Mutating an antibody Fv against a helix-turn-helix protein

The target was a helix-turn-helix type 11 domain-containing protein from Marinifilum.

Target sequence: MNYEEFLKRMIYLKELIEKERTGTPEELANKLHISKSSVYRSINLLKNVGIPVDYSRAKGSYYLKKKKD

Starting Fv, numbered sequentially along each chain: VH: EVQLVESGGGLVQPGGSLRLSCAASGFTLSDYAMNWVRQAPGKGLEWVGQIDDEDQESTTHYAESVKGRFTISRDDSKNSLYLQMNSLKTEDTAVYYCARTANSEDRKAYWGQGTTVTVSS VL: DIVMTQTPLSLSVTPGQPASISCKSSQSLPKFFGKTFLNWVLQKPGQSPQRLIYEASKRESGVPDRFSGSGSGTDFTLKISRVEAEDVGVYYCMQSLLDWTFGQGTKLEIK

Predicted structure:
Amino acid sequence: MNYEEFLKRMIYLKELIEKERTGTPEELANKLHISKSSVYRSINLLKNVGIPVDYSRAKGSYYLKKKKD
Amino acid sequence: EVQLVESGGGLVQPGGSLRLSCAASGFTLSDYAMNWVRQAPGKGLEWVGQIDDEDQESTTHYAESVKGRFTISRDDSKNSLYLQMNSLKTEDTAVYYCARTANSEDRKAYWGQGTTVTVSS
Amino acid sequence: DIVMTQTPLSLSVTPGQPASISCKSSQSLPKFFGKTFLNWVLQKPGQSPQRLIYEASKRESGVPDRFSGSGSGTDFTLKISRVEAEDVGVYYCMQSLLDWTFGQGTKLEIK
Repeated sequence: MNYEEFLKRMIYLKELIEKERTGTPEELANKLHISKSSVYRSINLLKNVGIPVDYSRAKGSYYLKKKKD
Repeated sequence: EVQLVESGGGLVQPGGSLRLSCAASGFTLSDYAMNWVRQAPGKGLEWVGQIDDEDQESTTHYAESVKGRFTISRDDSKNSLYLQMNSLKTEDTAVYYCARTANSEDRKAYWGQGTTVTVSS
Repeated sequence: DIVMTQTPLSLSVTPGQPASISCKSSQSLPKFFGKTFLNWVLQKPGQSPQRLIYEASKRESGVPDRFSGSGSGTDFTLKISRVEAEDVGVYYCMQSLLDWTFGQGTKLEIK
């Protein structure tokens, strides 16, 4: 794996989440040029570093929760 | 109190199958990525695989040594994690641990006590 | 394809004396949103593993402050300022960004 490109993609992903512009998991996979499985793993990694990512069906986007549980 | 308890280990012949269980208490298992780690007798720790949380469609990831033979799954109604092991080899002989993924200080790491799998003729 | 290499593989220490364990990764471990996914895990005799250190230098809750982790890039160190009898066991470094990779382990014994 190319860690530089991976890190750049993860930074971009976090920006999309902050702006609530990811789309659905499938749409996000298309935007990032990765598999849907890799999208899910990427979201899990953000959660593992304490970034409070959740998904909203109403918005059709991932977003940041205000507070951790 | 968070606890993880593995079960289902035993003696099995090469080529056989075995299903391990990991019962979780004190937290909702489907909210976390979960891992399987094994340790062959007298050897170090080896990662087996991971299942993502339910919000990430429970996607699975495996070490190359077990791909195509092992399957990780979860049953939310029983708050339990499973490892289905097929086409077992003698080198799969190990103590198997389940572990909760924790890379931040607000997600403490937890390991079970392990269950022993012996693959032998 | 990351390899984690520990030195020494075995260590015998007089109680009260310091101990130091080195862990080198075959590739630089990048900072991911300011965090390095390098952990130290202890397996005491007859017990399951338990995490001591995460993010290279942060102690898990309940771990004594005589344990400290440091390092970045490819070179990481676990130090025990004053070894006690309860510290015996096997110490593993492991990286946890995506797939997990463990070092070979370092067995700590009391002289």

All structures and effects described here were computed predictions, not measurements.

1. Heavy-chain R107Q, in CDR-H3, left the prediction about level with the starting design. Arginine and glutamine alike only grazed target Asn48, so there was probably little to lose. The starting design remained the best design so far.

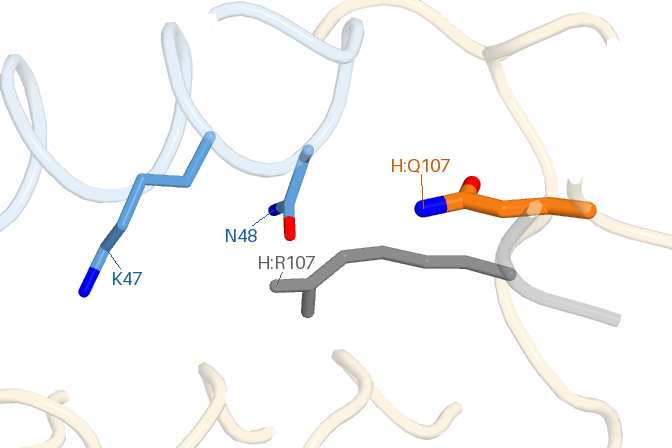
Heavy-chain R107Q, with the old side chain in gray, the new one in orange, and target Lys47 and Asn48 in blue. Each close-up shows one of several predicted models, with close polar atoms joined by dashes; the text follows the consensus of the predictions, so the two can differ.

2. Heavy-chain A33H, in CDR-H1, together with light-chain F33V+L97F, in CDR-L1 and CDR-L3, came out far behind in the prediction and was dropped. Beforehand, heavy-chain Ala33 had brushed target Asn44, light-chain Leu97 had rested on Tyr3, and light-chain Phe33 had covered Met10, Ile11, Lys14, Leu46 and Ile51. The mutant could not be placed reliably on the target. Shrinking Phe33 may have cost hydrophobic packing, but no single mutation could be blamed.

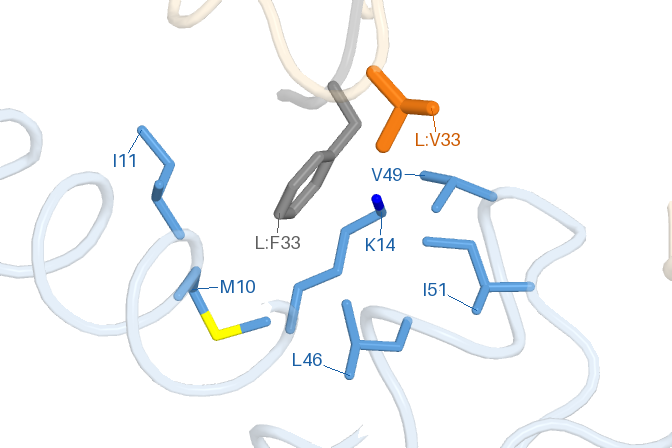
Light-chain F33V with target Met10, Ile11, Lys14, Leu46 and Ile51.

3. Heavy-chain Q56N, in CDR-H2, made no appreciable predicted difference and was not kept. Glutamine had lain against target Tyr40 and Ile43. The shorter asparagine retained Tyr40 but traded Ile43 for packing and a hydrogen bond with Asn44, apparently an even exchange.

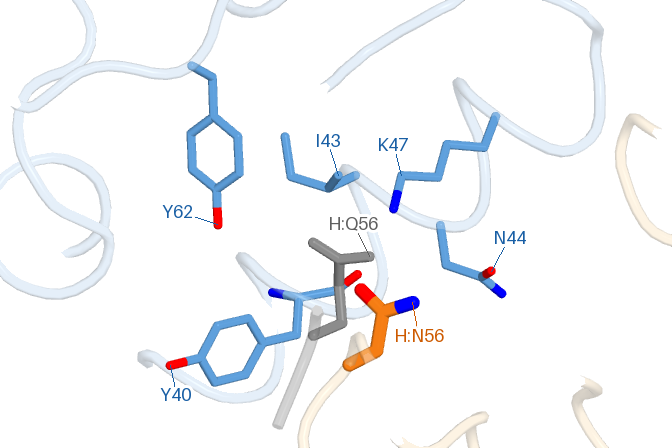
Heavy-chain Q56N with target Tyr40, Ile43 and Asn44.

4. For light-chain F32L, in CDR-L1, the predicted effect was strongly positive. Phenylalanine had touched target Leu7, Met10, Leu45, Leu46 and Val49, whereas leucine kept only Leu7, Met10 and Leu45. Light-chain Phe33 lost Met10, but light-chain Pro30 reached Leu7, and heavy-chain Ser104 and Arg107 reached Gly50 and Val49, respectively. A smaller hydrophobic side chain may have let both chains settle more comfortably against the target. This became the best design so far.

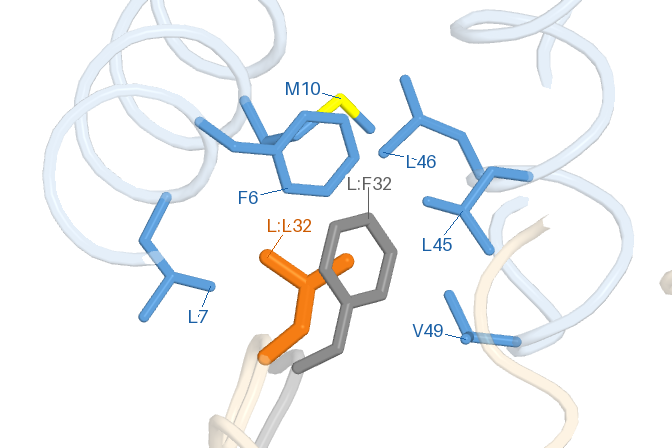
Light-chain F32L with target Leu7, Met10, Leu45, Leu46 and Val49.

5. Heavy-chain Q56N, now tried with light-chain Leu32 in place, was expected to hurt. In this background glutamine already reached target Asn44 as well as Tyr40 and Ile43. Asparagine lost Asn44, and heavy-chain Thr101 came away from target Asn48. Unlike in trial 3, shortening the side chain seemed to bring nothing in return, and Gln56 stayed.

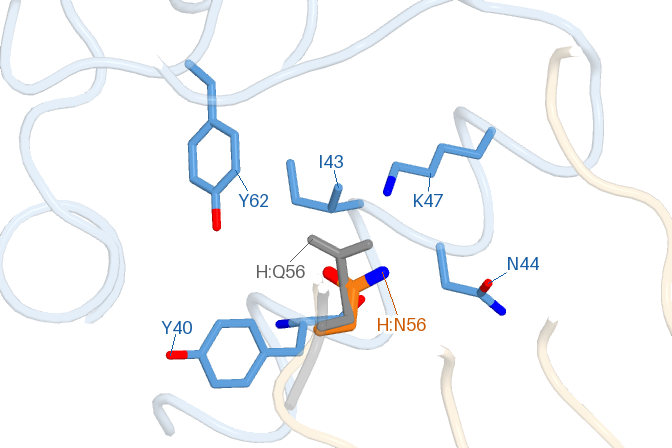
Heavy-chain Q56N with target Tyr40, Ile43, Asn44 and Tyr62.

6. Heavy-chain D55Q, in CDR-H2, came out ahead in the prediction and was carried forward. Aspartate had sat near the similarly charged target Asp54. Glutamine hydrogen-bonded to Lys47 and Asp54 and packed against Asp54 and Tyr55. Nearby, heavy-chain Gln56 and Glu57 gained hydrogen bonds to target Tyr62 and Tyr40, respectively. The benefit plausibly came from a longer polar side chain reaching new partners.

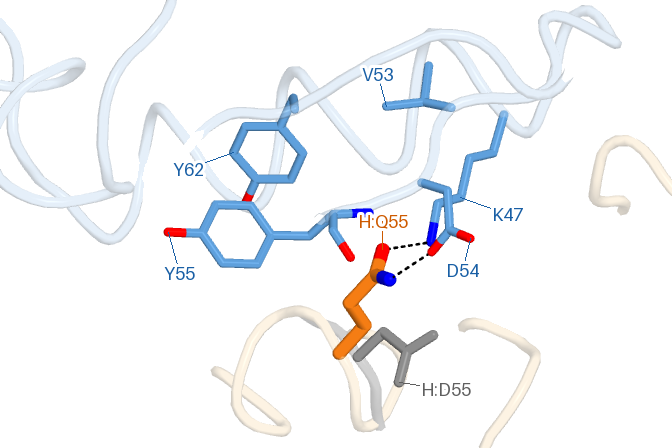
Heavy-chain D55Q with target Lys47, Asp54, Tyr55 and Tyr62.

7. Heavy-chain D52L+E57R+T101E, spanning CDR-H2 and CDR-H3, was expected to help and became the best design so far. Leu52 gave up aspartate's hydrogen bond to target Asn44 but extended its packing from Asn44 to Tyr40 and Arg41. Arg57 stayed against Tyr40 without glutamate's hydrogen bond. Where Thr101 had simply touched Asn48, Glu101 hydrogen-bonded to Asn44 and Asn48, whose amides are natural donors for a carboxylate. Heavy-chain Gln50 also gained a hydrogen bond to target Arg41. The credit could not be divided among the mutations.

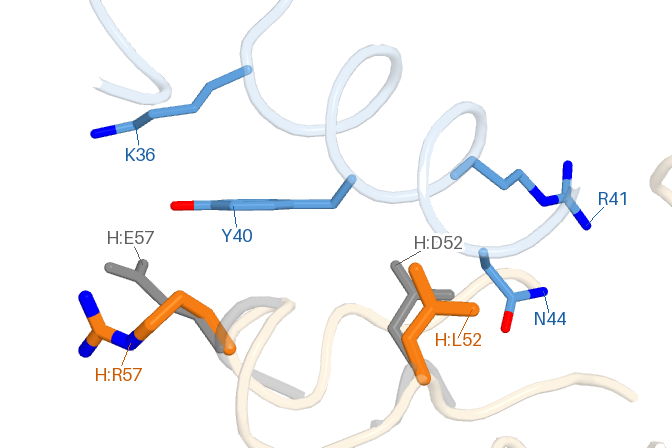
Heavy-chain D52L+E57R with target Lys36, Tyr40, Arg41 and Asn44.

8. The predicted effect of heavy-chain Q55E was about neutral, so Gln55 stayed. Glutamate replaced glutamine's hydrogen bonds to target Lys47 and Asp54 with a Lys47 salt bridge and a hydrogen bond to the Tyr55 backbone. It packed against Asp54 and Tyr55, although repulsion from Asp54 may have offset its gains. This tolerance of an acid suggested that the original aspartate had been limited by reach more than by charge alone.

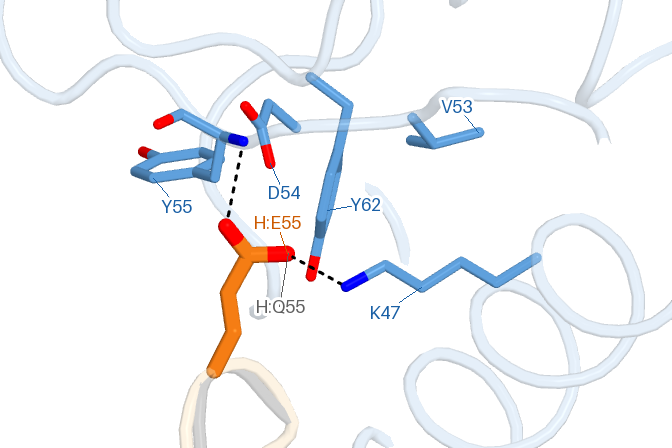
Heavy-chain Q55E with target Lys47, Asp54 and Tyr55.

9. Heavy-chain Q56W+E101K with light-chain F33M had a strongly negative predicted effect and was discarded. The antibody docked differently. Heavy-chain residue 56 left target Tyr40, Ile43 and Tyr62 to lie against Lys8, Arg9 and Tyr12 and hydrogen-bond to Glu5. Heavy-chain residue 101 lost its bonds to Asn44 and Asn48 and scarcely reached Leu7. Light-chain residue 33 moved from Ile11, Lys14, Leu46 and Ile51 to Tyr3 and Phe6. Added bulk, reversed charge or the missing phenyl ring could each have contributed.

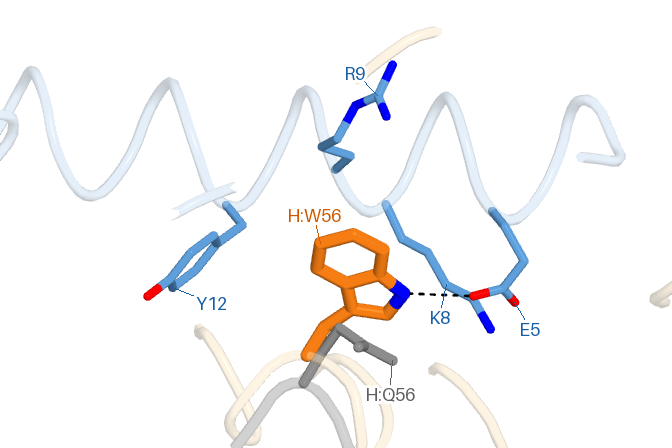
Heavy-chain Q56W, with the old binder laid onto the new pose, beside target Glu5, Lys8, Arg9 and Tyr12.

10. Light-chain F37N, in CDR-L1, finished roughly even in the prediction and was not adopted. The ring had leaned on target Leu45 and Val49, while asparagine only skimmed these and Asn48. Heavy-chain Arg107 also lost its packing against Val49. Perhaps in compensation, light-chain Lys35 hydrogen-bonded to the Val49 backbone and light-chain Leu98 reached Phe6.

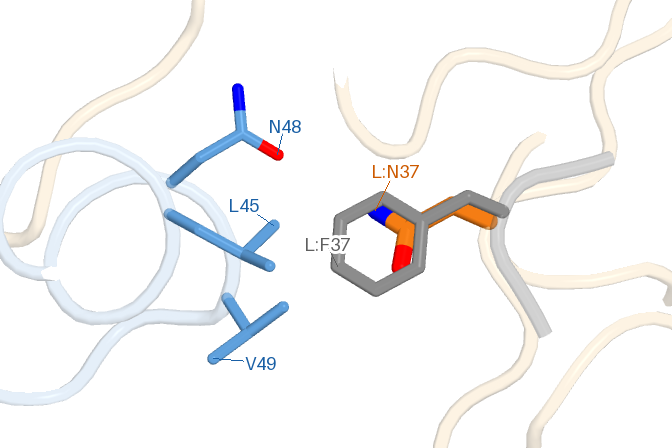
Light-chain F37N with target Leu45, Asn48 and Val49.

11. With heavy-chain D53Q, in CDR-H2, the design came out behind in the prediction. Aspartate's salt bridge to target Lys47 gave way to a hydrogen bond and packing. Heavy-chain Gln55 also lost target Tyr55, and heavy-chain Gln56 lost its bond to Tyr62. A short, negatively charged side chain appeared to suit this spot, and Asp53 was retained.

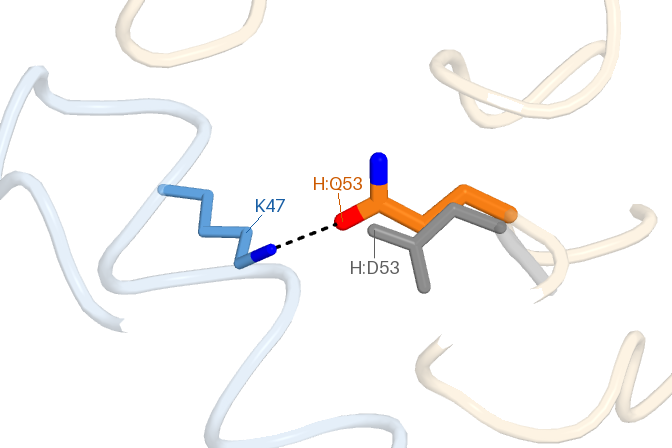
Heavy-chain D53Q with target Lys47.

12. Heavy-chain S104A, in CDR-H3, was expected neither to help nor to hurt, and Ser104 stayed. Both residues sat against target Gly50 and Pro52 and made a backbone-to-backbone hydrogen bond with Lys47, so the hydroxyl seemed dispensable. Heavy-chain Arg57 came near the target's own Arg57 without evident cost.

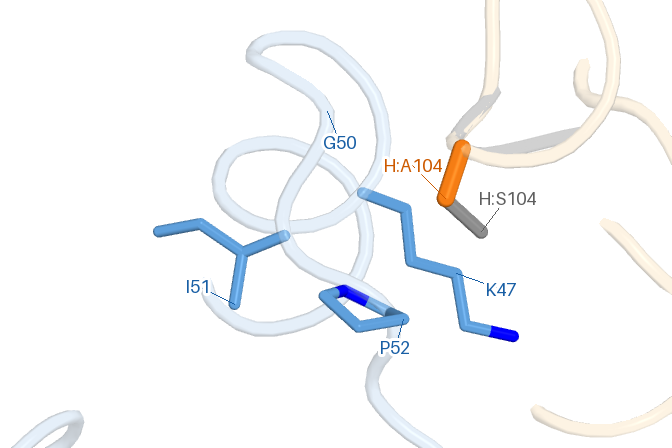
Heavy-chain S104A with target Lys47, Gly50 and Pro52.

13. Heavy-chain E54K+Q56N+K108S, across CDR-H2 and CDR-H3, left the prediction essentially unchanged and was not kept. Positions 54 and 108 made no lasting contact with the target before or after. Asn56 held target Tyr40 and Ile43 but lost the bond to Tyr62, heavy-chain Gln55 lost Tyr55, and light-chain Leu98 gained Phe6. The same tyrosine contacts had vanished in trial 11, hinting that the salt bridge was the costlier loss there.

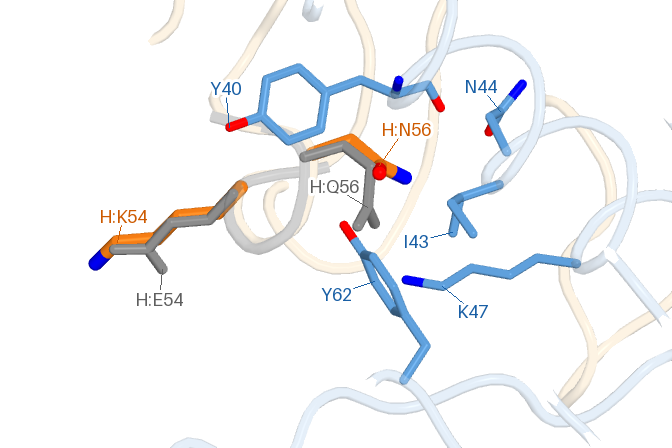
Heavy-chain E54K+Q56N with target Tyr40, Ile43 and Tyr62.

14. Heavy-chain L52W fell far behind in the prediction, and Leu52 stayed. Tryptophan kept leucine's contacts with target Tyr40, Arg41 and Asn44 and added Ser37, while light-chain Leu98 gained Phe6. Its heavy-chain neighbours, however, lost ground: Gln50 no longer hydrogen-bonded to Arg41, nor Glu101 to Asn44, and Thr59 left Ser37. The large indole probably crowded them away from their partners.

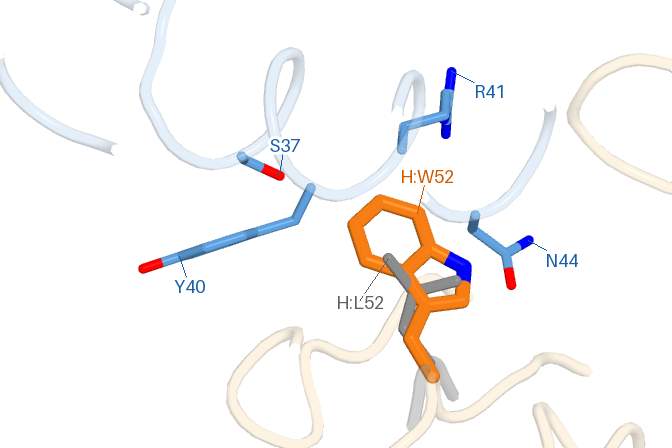
Heavy-chain L52W with target Ser37, Tyr40, Arg41 and Asn44.

15. For heavy-chain R57G, the predicted effect was negligible, and Arg57 was kept. Arginine had rested against target Tyr40, which glycine hardly reached. That packing seemed to contribute little, perhaps because heavy-chain Leu52 and Gln56 also covered the tyrosine.

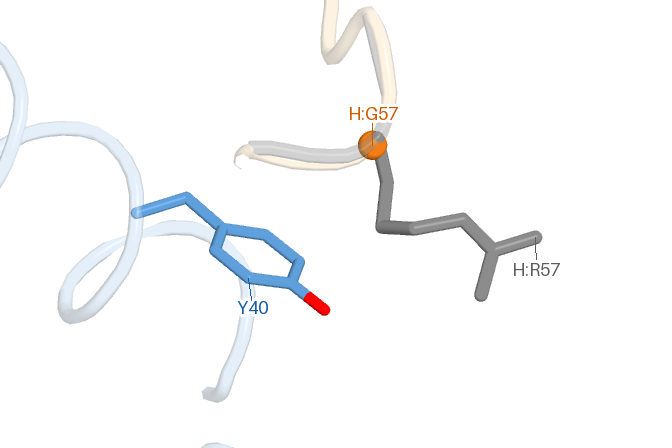
Heavy-chain R57G with target Tyr40.

The best design overall was that of trial 7, carrying light-chain F32L and heavy-chain D52L+D55Q+E57R+T101E. It came out far ahead of the start, with a confidently predicted interface.

Final Fv: VH: EVQLVESGGGLVQPGGSLRLSCAASGFTLSDYAMNWVRQAPGKGLEWVGQILDEQQRSTTHYAESVKGRFTISRDDSKNSLYLQMNSLKTEDTAVYYCAREANSEDRKAYWGQGTTVTVSS VL: DIVMTQTPLSLSVTPGQPASISCKSSQSLPKLFGKTFLNWVLQKPGQSPQRLIYEASKRESGVPDRFSGSGSGTDFTLKISRVEAEDVGVYYCMQSLLDWTFGQGTKLEIK

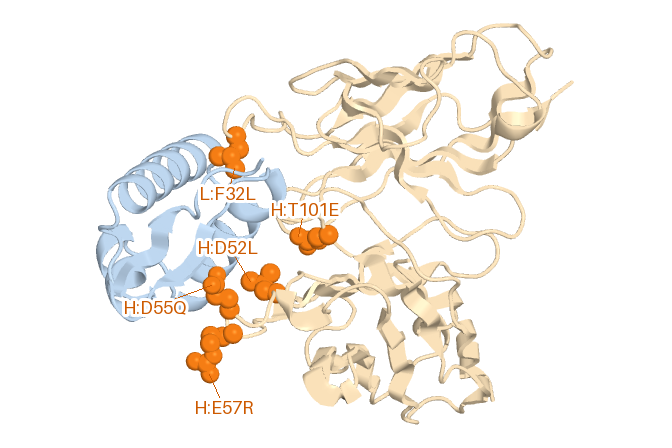
The final complex, with the target in pale blue, the binder in pale orange, and the side chains that differ from the start as orange spheres.

On the light chain, the predictions favored hydrophobic side chains against the target's helices, most clearly leucine over phenylalanine at position 32, facing Leu7, Met10 and Leu45. Light-chain Phe33 and Leu97 covered adjoining surface and Asp99 paired with target Arg41, though none was tested alone.

On the heavy chain, they favored aspartate at 53 for target Lys47 and a long polar residue, glutamine or glutamate, at 55 to reach Lys47, Asp54 and Tyr55. Glutamine was the safer choice at 56. Leucine at 52, against Tyr40 and Arg41, and glutamate at 101, bonding to Asn44 and Asn48, were favored as part of a combined change. Heavy-chain positions 57, 104 and 107 and light-chain position 37 tolerated the single substitutions tried. The predictions argued against tryptophan's bulk at heavy-chain 52, against giving up the salt bridge at 53, and against the combined changes that replaced light-chain Phe33.